Biochemist: The target is a ketosteroid isomerase homolog from Bacteroidota, with this sequence: MKKIIYTAKVLVILILSSISSYAQQFNGNRDDIDVILKNTAQFSAYVMASDYQGISNSYTADAKIFPNKSNILSGDSIIEYWTLPEGISTPYHKIRQEEITIVGNTAYDYGYYEGKTKHKDGRISTWAGKYVIVWKKVDADWKMYLDIWNSTPQQSLP

The starting minibinder is: MTGREAFDELLEKYASNLDPEDVEILEDQMKEFLEEKGKDFDDELTEDEIEDFTDDFFYQLLAYRR

Modelled complex:
Amino acid sequence: MKKIIYTAKVLVILILSSISSYAQQFNGNRDDIDVILKNTAQFSAYVMASDYQGISNSYTADAKIFPNKSNILSGDSIIEYWTLPEGISTPYHKIRQEEITIVGNTAYDYGYYEGKTKHKDGRISTWAGKYVIVWKKVDADWKMYLDIWNSTPQQSLP
Amino acid sequence: MTGREAFDELLEKYASNLDPEDVEILEDQMKEFLEEKGKDFDDELTEDEIEDFTDDFFYQLLAYRR
Repeated sequence: MKKIIYTAKVLVILILSSISSYAQQFNGNRDDIDVILKNTAQFSAYVMASDYQGISNSYTADAKIFPNKSNILSGDSIIEYWTLPEGISTPYHKIRQEEITIVGNTAYDYGYYEGKTKHKDGRISTWAGKYVIVWKKVDADWKMYLDIWNSTPQQSLP
Repeated sequence: MTGREAFDELLEKYASNLDPEDVEILEDQMKEFLEEKGKDFDDELTEDEIEDFTDDFFYQLLAYRR
């Protein structure tokens, strides 16, 4: 009788501990945050559609990207980076924000990404990592100004 | 062209900014690919073999890249 009750209490504690491992923080004007969230989802859609012009237009004219094991890229090098060889695509791409903070016309955004590459011979590879994006407000829109990322060794999310 | 010539051409065109350690790893992976096909870097490759080699080069280069 007591052993069964003790086992049930331990199980409940483990479940509650698992639930407490999640949090997102969005700090600032909600309309601005909603535009950034929409534009993030649109960026992933462009990546998955191989819409390289849509990807390029998601960045400010003076944007920089910081790919892993690469020089800082700007201008035409940004679209060149995202342009995949013929027969290679990204059938899955997702960004999961952990925190967004709006400060006037600038936003600070960090979180995680994951995706899949479909190779010309049909092999699928899976990748994941973490990012920081600095956004700038351009007219009534938000575009990526600085975009840095690198791989994580394991994608066991809390 | 040989496996060596194919590798050097692809590296120069598509991966010229890799550091020497990553070039060495990629080269070893491509040598292993050919060995599984019964060839090495000194062998002449047919047009179909160059296509397969090129596909594997991009697999190794892009498998884990955002």

Structural biologist: Every structure and binding outcome here is a computed prediction, with no experimental measurement behind it.

Biochemist: If the starting design, our first baseline, acquires I25E, which way does binding move?

Structural biologist: Sharply downward, the prediction says. Binder I25, in helix 2, has no consistent target contact, yet the variant cannot be placed reliably. Lost contacts don't explain that; perhaps a charge here disturbs the binder's own hydrophobic packing.

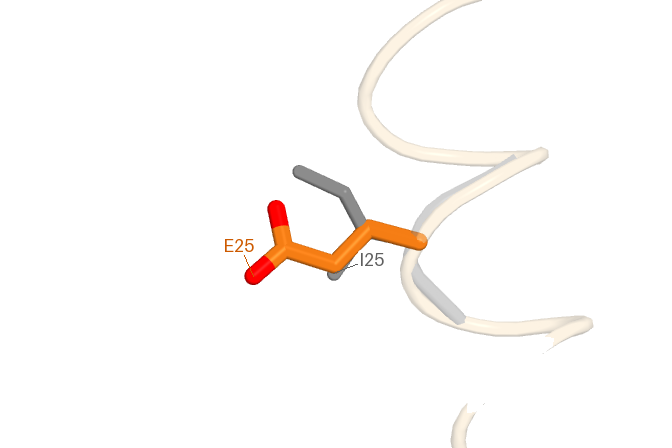
I25E overlaid on the baseline pose, with the old side chain gray and the new one orange; target residues, blue in these close-ups, are too distant to appear here. Each close-up shows one of several predicted models, with close polar atoms joined by dashes; some don't hold up in repeat predictions, and the text doesn't count them.

Biochemist: What does D55K+L62V do to affinity?

Structural biologist: It greatly reduces predicted affinity. In binder helix 3, D55 rests against target K120, and L62 against target P85 and I88. The variant has no dependable binding mode. Lysine might repel K120, and valine might not reach the hydrophobic patch, but I can't separate those effects.

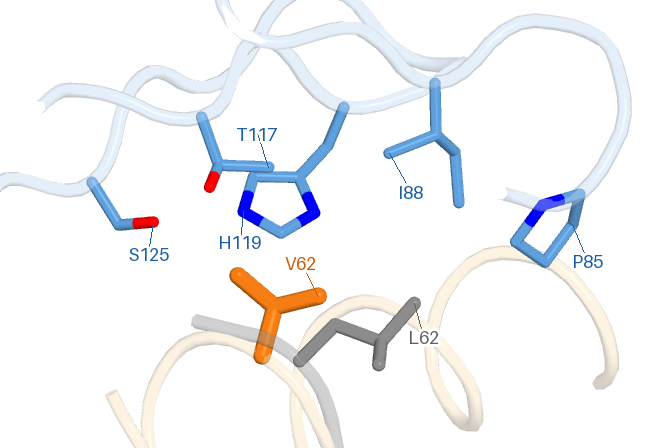
L62V overlaid on the baseline pose, with target P85, I88, T117, H119 and S125.

Biochemist: Assuming F58N were built, would it beat the baseline?

Structural biologist: Probably not; it is predicted to fall short. Binder F58, in helix 3, also covers target P85 and I88, and with asparagine the placement becomes uncertain. A small polar amide seems a poor substitute for a ring against that nonpolar surface.

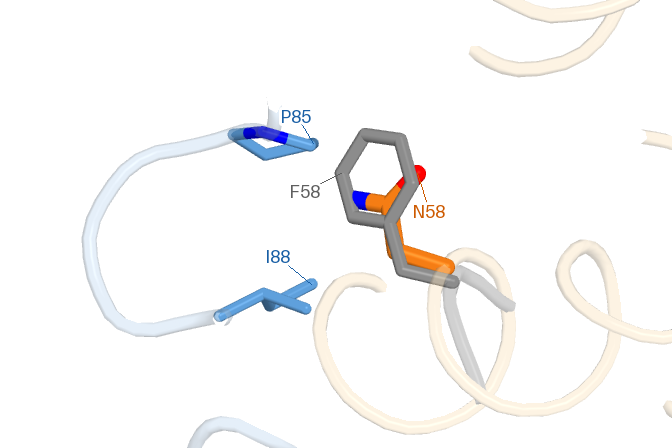
F58N overlaid on the baseline pose, with target P85 and I88.

Biochemist: Say we introduce R66K. What happens to binding?

Structural biologist: Predicted binding decreases steeply. R66, the binder's last residue, nestles among target W82, Y113, W127 and W149 and forms a salt bridge with target D147. Lysine keeps the charge but yields no trustworthy pose. I infer that arginine's flat guanidinium group matters, since it can lie against rings while donating several hydrogen bonds.

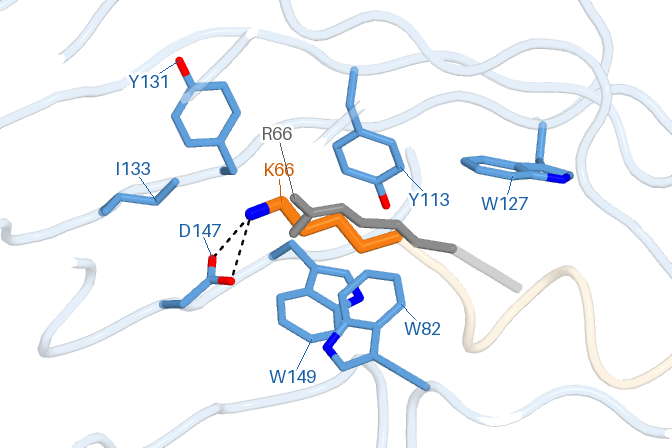
R66K, with target residues including W82, Y113, W127, D147 and W149.

Biochemist: Which direction does binding take with D56E+R65G?

Structural biologist: Strongly upward in the prediction, so this becomes the baseline. In helix 3, binder E56 keeps the aspartate's salt bridge to target R123. In the tail, R65 lies against target Y81 and hydrogen-bonds to its backbone, whereas G65 only grazes target Y113 and W127. Binder R66 gives up W127 but gains a hydrogen bond from its backbone to target H93, while binder D55 comes near the like-charged target D121. Glycine may let the tail settle better, or glutamate's reach may help; neither is tested alone.

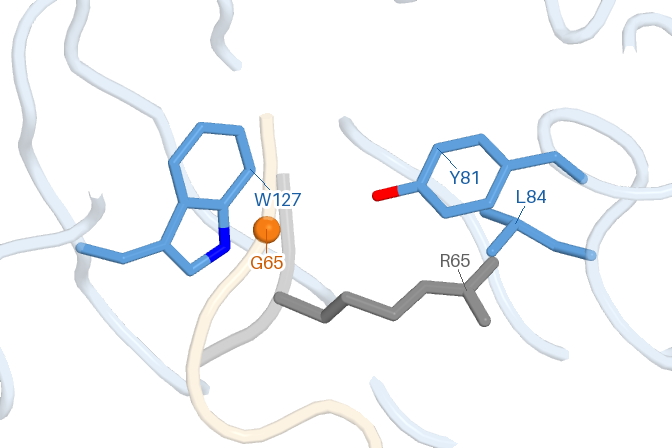
R65G, with target Y81, L84 and W127.

Biochemist: How does E56D+A63V affect affinity?

Structural biologist: It lowers computed affinity, and the binder adopts a different pose. Binder D56 doesn't sustain the bridge to target R123. Just past helix 3, binder A63 brushes target S125, T126 and W127, while valine has no lasting contact. Aspartate makes that bridge in the starting design, so its shorter length is an incomplete explanation.

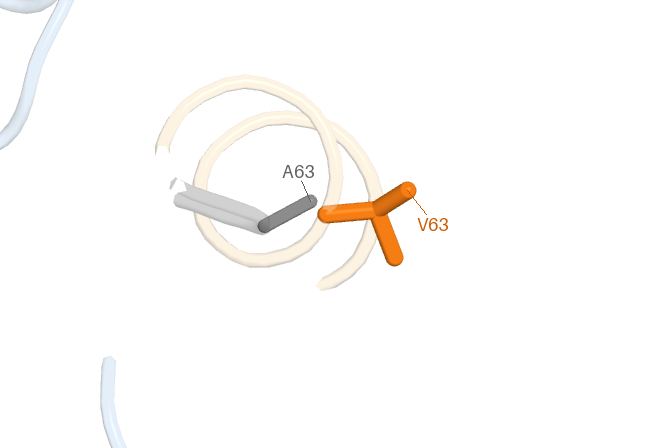
A63V, with the old binder overlaid on the new pose and no target residue near enough to draw.

Biochemist: Would an R66L variant bind better than the baseline?

Structural biologist: Probably not; it is expected to fall far short, with no credible placement. Leucine is hydrophobic enough for target W82, Y113 and W149, but cannot replace binder R66's bridge to target D147. Taken with lysine, this suggests that neither charge nor hydrophobicity alone satisfies the pocket.

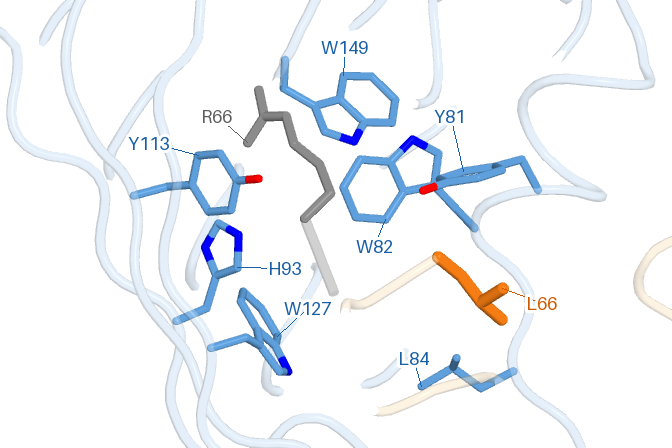
R66L overlaid on the baseline pose, with target residues including W82, H93, Y113 and W149.

Biochemist: Suppose L62Y goes in. What happens?

Structural biologist: Modelled binding decreases greatly. Binder L62 contacts target I88; tyrosine adds target L84 and P85, plus a hydrogen bond from its backbone to target T117. However, binder R66 shifts toward target Y81 and loses Y113 and the D147 bridge. The larger ring probably displaces the tail, costing more than its own contacts earn.

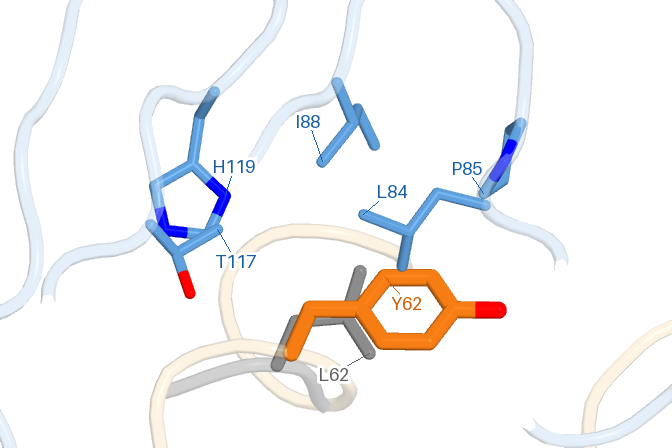
L62Y, with target L84, P85, I88, T117 and H119.

Biochemist: If the baseline acquires N17R+D55T, where does binding go?

Structural biologist: Far downward, according to the prediction. In the loop after binder helix 1, N17 only skims target K69, S70, N71 and L73, while arginine settles against L73. Binder T55 touches target D121 without the charge repulsion. Both look helpful locally, but binder R66 loses target H93, Y113 and D147. That may be the cost, though I can't assign it to either replacement.

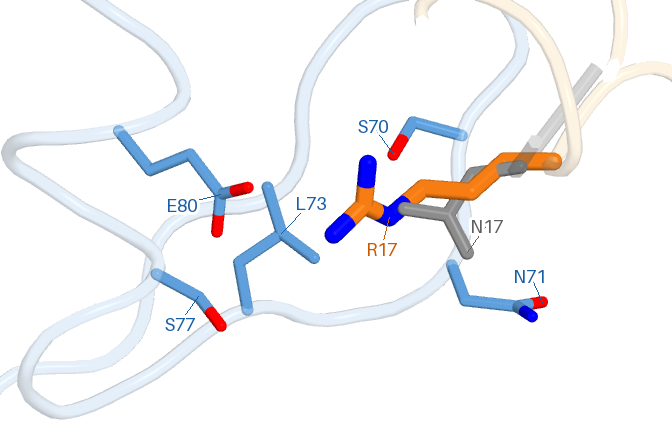
N17R, with target S70, N71, L73, S77 and E80.

Biochemist: What does E56Y+Y64V do to affinity?

Structural biologist: It cuts predicted affinity severely, leaving the pose unresolved. Tyrosine lacks the charge for binder E56's bridge to target R123. Binder Y64, in the tail, has only glancing contact with target W127, S151 and Q154. The bridge is the more obvious loss, but valine could contribute.

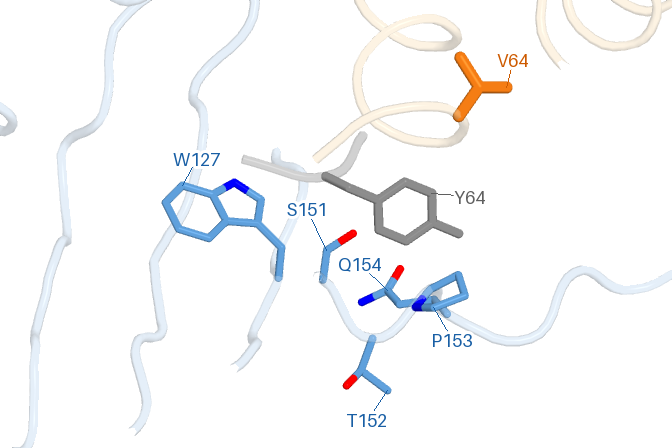
Y64V overlaid on the baseline pose, with target W127, S151, T152, P153 and Q154.

Biochemist: If F58M+Y59N were made, would it outdo the baseline?

Structural biologist: Most likely not; its predicted binding is much weaker, with no convincing pose. These helix 3 neighbors cover adjoining target surfaces: F58 meets P85 and I88, and Y59 meets H119 and R123. Methionine stays hydrophobic and asparagine can hydrogen-bond, but neither offers a broad, flat face, which may be what these surfaces need.

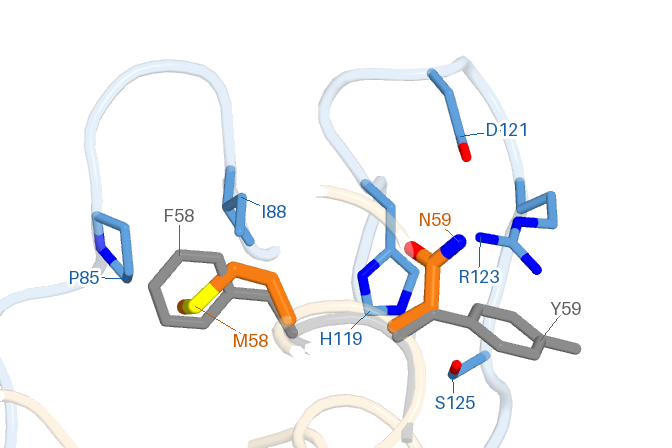
F58M+Y59N overlaid on the baseline pose, with target residues including P85, I88, H119 and R123.

Biochemist: Say we introduce D19L. What happens to binding?

Structural biologist: Predicted binding increases, and this is the new baseline. Binder D19, in the loop before helix 2, hardly reaches target K69. Leucine lies along target K69, S70 and N71, with a backbone-to-backbone hydrogen bond to K69. Binder N17 now pairs backbones with N71 and contacts target L73, and binder L18 leans on K69. Binder D22 loses its salt bridge to K69, so close backbone pairing and packing apparently outweigh that charge pair.

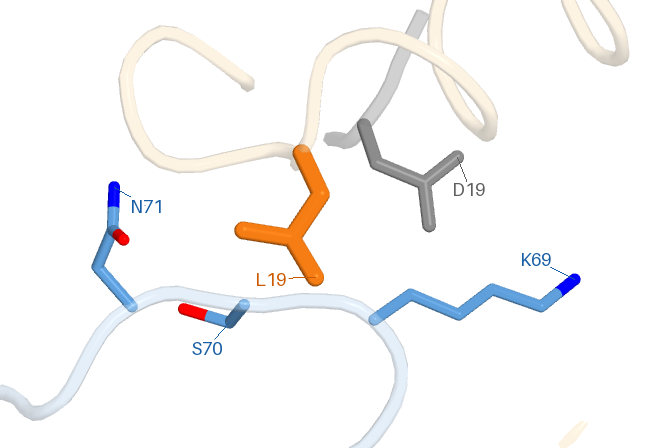
D19L, with target K69, S70 and N71.

Biochemist: Which way does F58Q+Y59S move binding?

Structural biologist: Steeply downward in the prediction, and the binder has no well-defined position. Polar side chains replace the rings facing target P85 and I88, and H119 and R123. This fits a need for aromatic packing on helix 3, although only F58 is ever replaced alone.

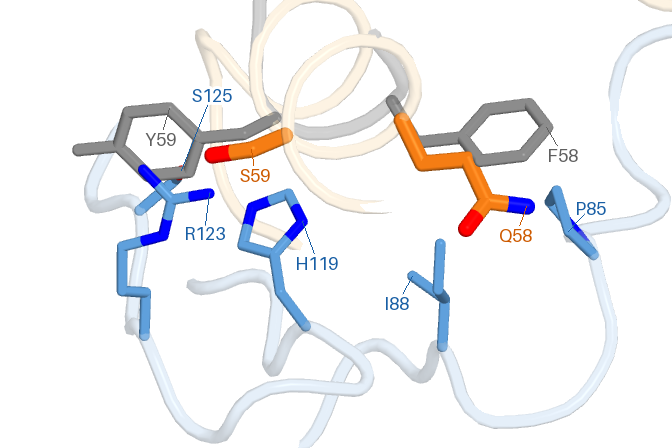
F58Q+Y59S overlaid on the baseline pose, with target P85, I88, H119, R123 and S125.

Biochemist: What is the effect of E56Y+A63S on affinity?

Structural biologist: A large predicted reduction. Binder S63 hydrogen-bonds to target S125, which alanine merely grazes, and binder L62 gains contacts with target P85 and T117. But Y56 finds no stable partner in place of target R123, binder D55 leaves target D121, and binder Y64 leaves target K69. Both variants containing E56Y do badly, which points toward the missing bridge without isolating it.

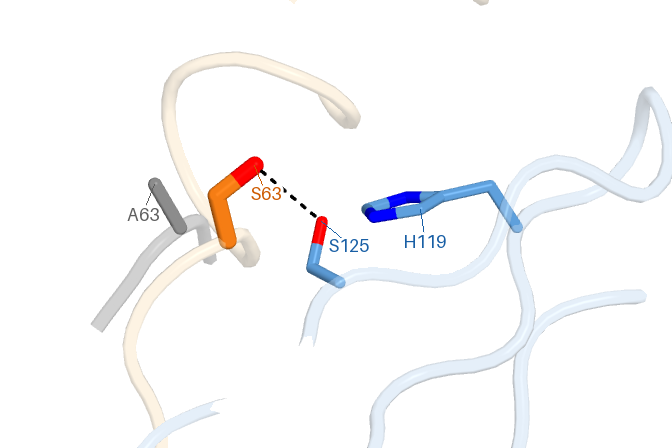
A63S, with target H119 and S125.

Biochemist: Assuming N17T+L19D were built, would it beat the baseline?

Structural biologist: Probably not; modelled binding is weaker. Binder T17 loses target N71 and L73, D19 keeps only a faint touch on target K69, and both backbone pairings disappear. Binder L18 and Y64 also let go of K69. The bridge from binder D22 to K69 returns, apparently without compensating. This largely undoes what D19L brings, though threonine may share the blame.

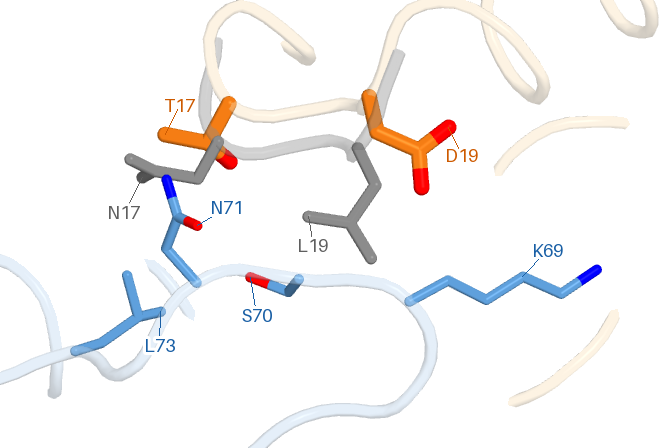
N17T+L19D, with target K69, S70, N71 and L73.

Biochemist: Suppose we put in L62E. What happens?

Structural biologist: Expected binding decreases drastically, and no reliable complex emerges. Binder L62 now sits against target L84, I88 and H119, a largely nonpolar spot where burying a carboxylate is probably costly. Together with the tyrosine and valine variants, this suggests that both size and hydrophobicity matter here.

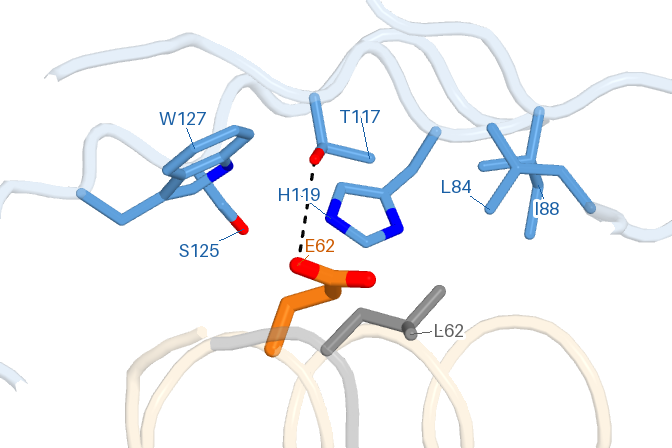
L62E overlaid on the baseline pose, with target residues including L84, I88 and H119.

Biochemist: If the baseline acquires S16P+Y64D, which way does binding move?

Structural biologist: Upward, the prediction says, so both replacements carry forward. Binder position 16, in the loop after helix 1, has no persistent target contact as serine or proline. Binder Y64 rests on target K69, whereas aspartate hydrogen-bonds to target S151. Binder N17 loses its backbone pairing with target N71, and L19 also loses touch with N71. The new hydrogen bond may help, or proline may stiffen the loop; this variant can't distinguish them.

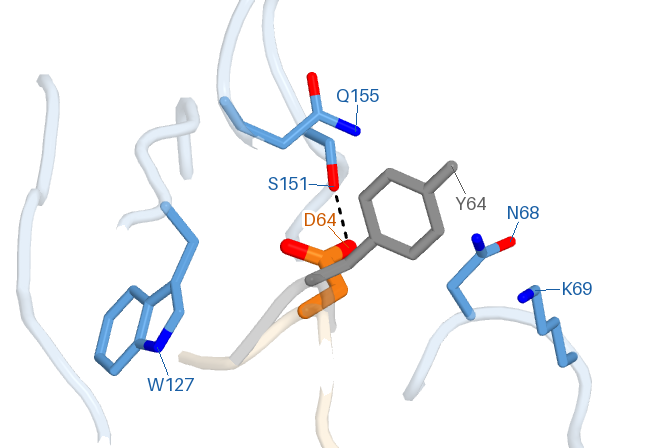
Y64D, with target N68, K69, W127, S151 and Q155.

Biochemist: Which design comes out best overall?

Structural biologist: That one, carrying S16P+D19L+D56E+Y64D+R65G. It is predicted to bind far better than the start, with a confidently modelled interface. Its sequence is: MTGREAFDELLEKYAPNLLPEDVEILEDQMKEFLEEKGKDFDDELTEDEIEDFTDEFFYQLLADGR

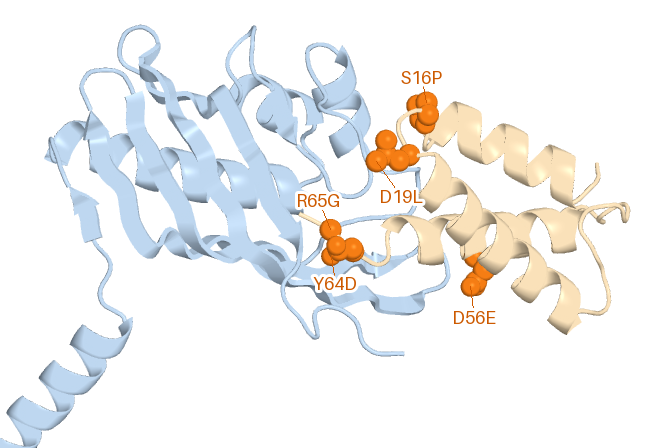
The whole final complex, with the target pale blue, the binder pale orange and the side chains that differ from the start as orange spheres.

Biochemist: So what does this target want from a binder?

Structural biologist: The predictions favor arginine at binder position 66, among target W82, Y113 and W149 and bridged to target D147. On helix 3, they favor phenylalanine at 58 and leucine at 62 for the target's hydrophobic L84, P85 and I88 patch. Tyrosine at 59 against target H119 and R123, and an acid at 56 bridging R123, also look preferred, though that evidence comes from paired replacements.

In the binder's first loop, leucine at 19 is favored, lying along target K69 and S70 and pairing backbones with K69. Glycine at 65, aspartate at 64 near target S151, and proline at 16 each belong to a favored pair, without individual credit.

The predictions argue against lysine or leucine at 66, small polar residues at 58, a bulky ring or an acid at 62, and an acid at 25, even though that position lies off the interface. They also warn against gaining local contacts at the expense of binder R66's hold on its pocket.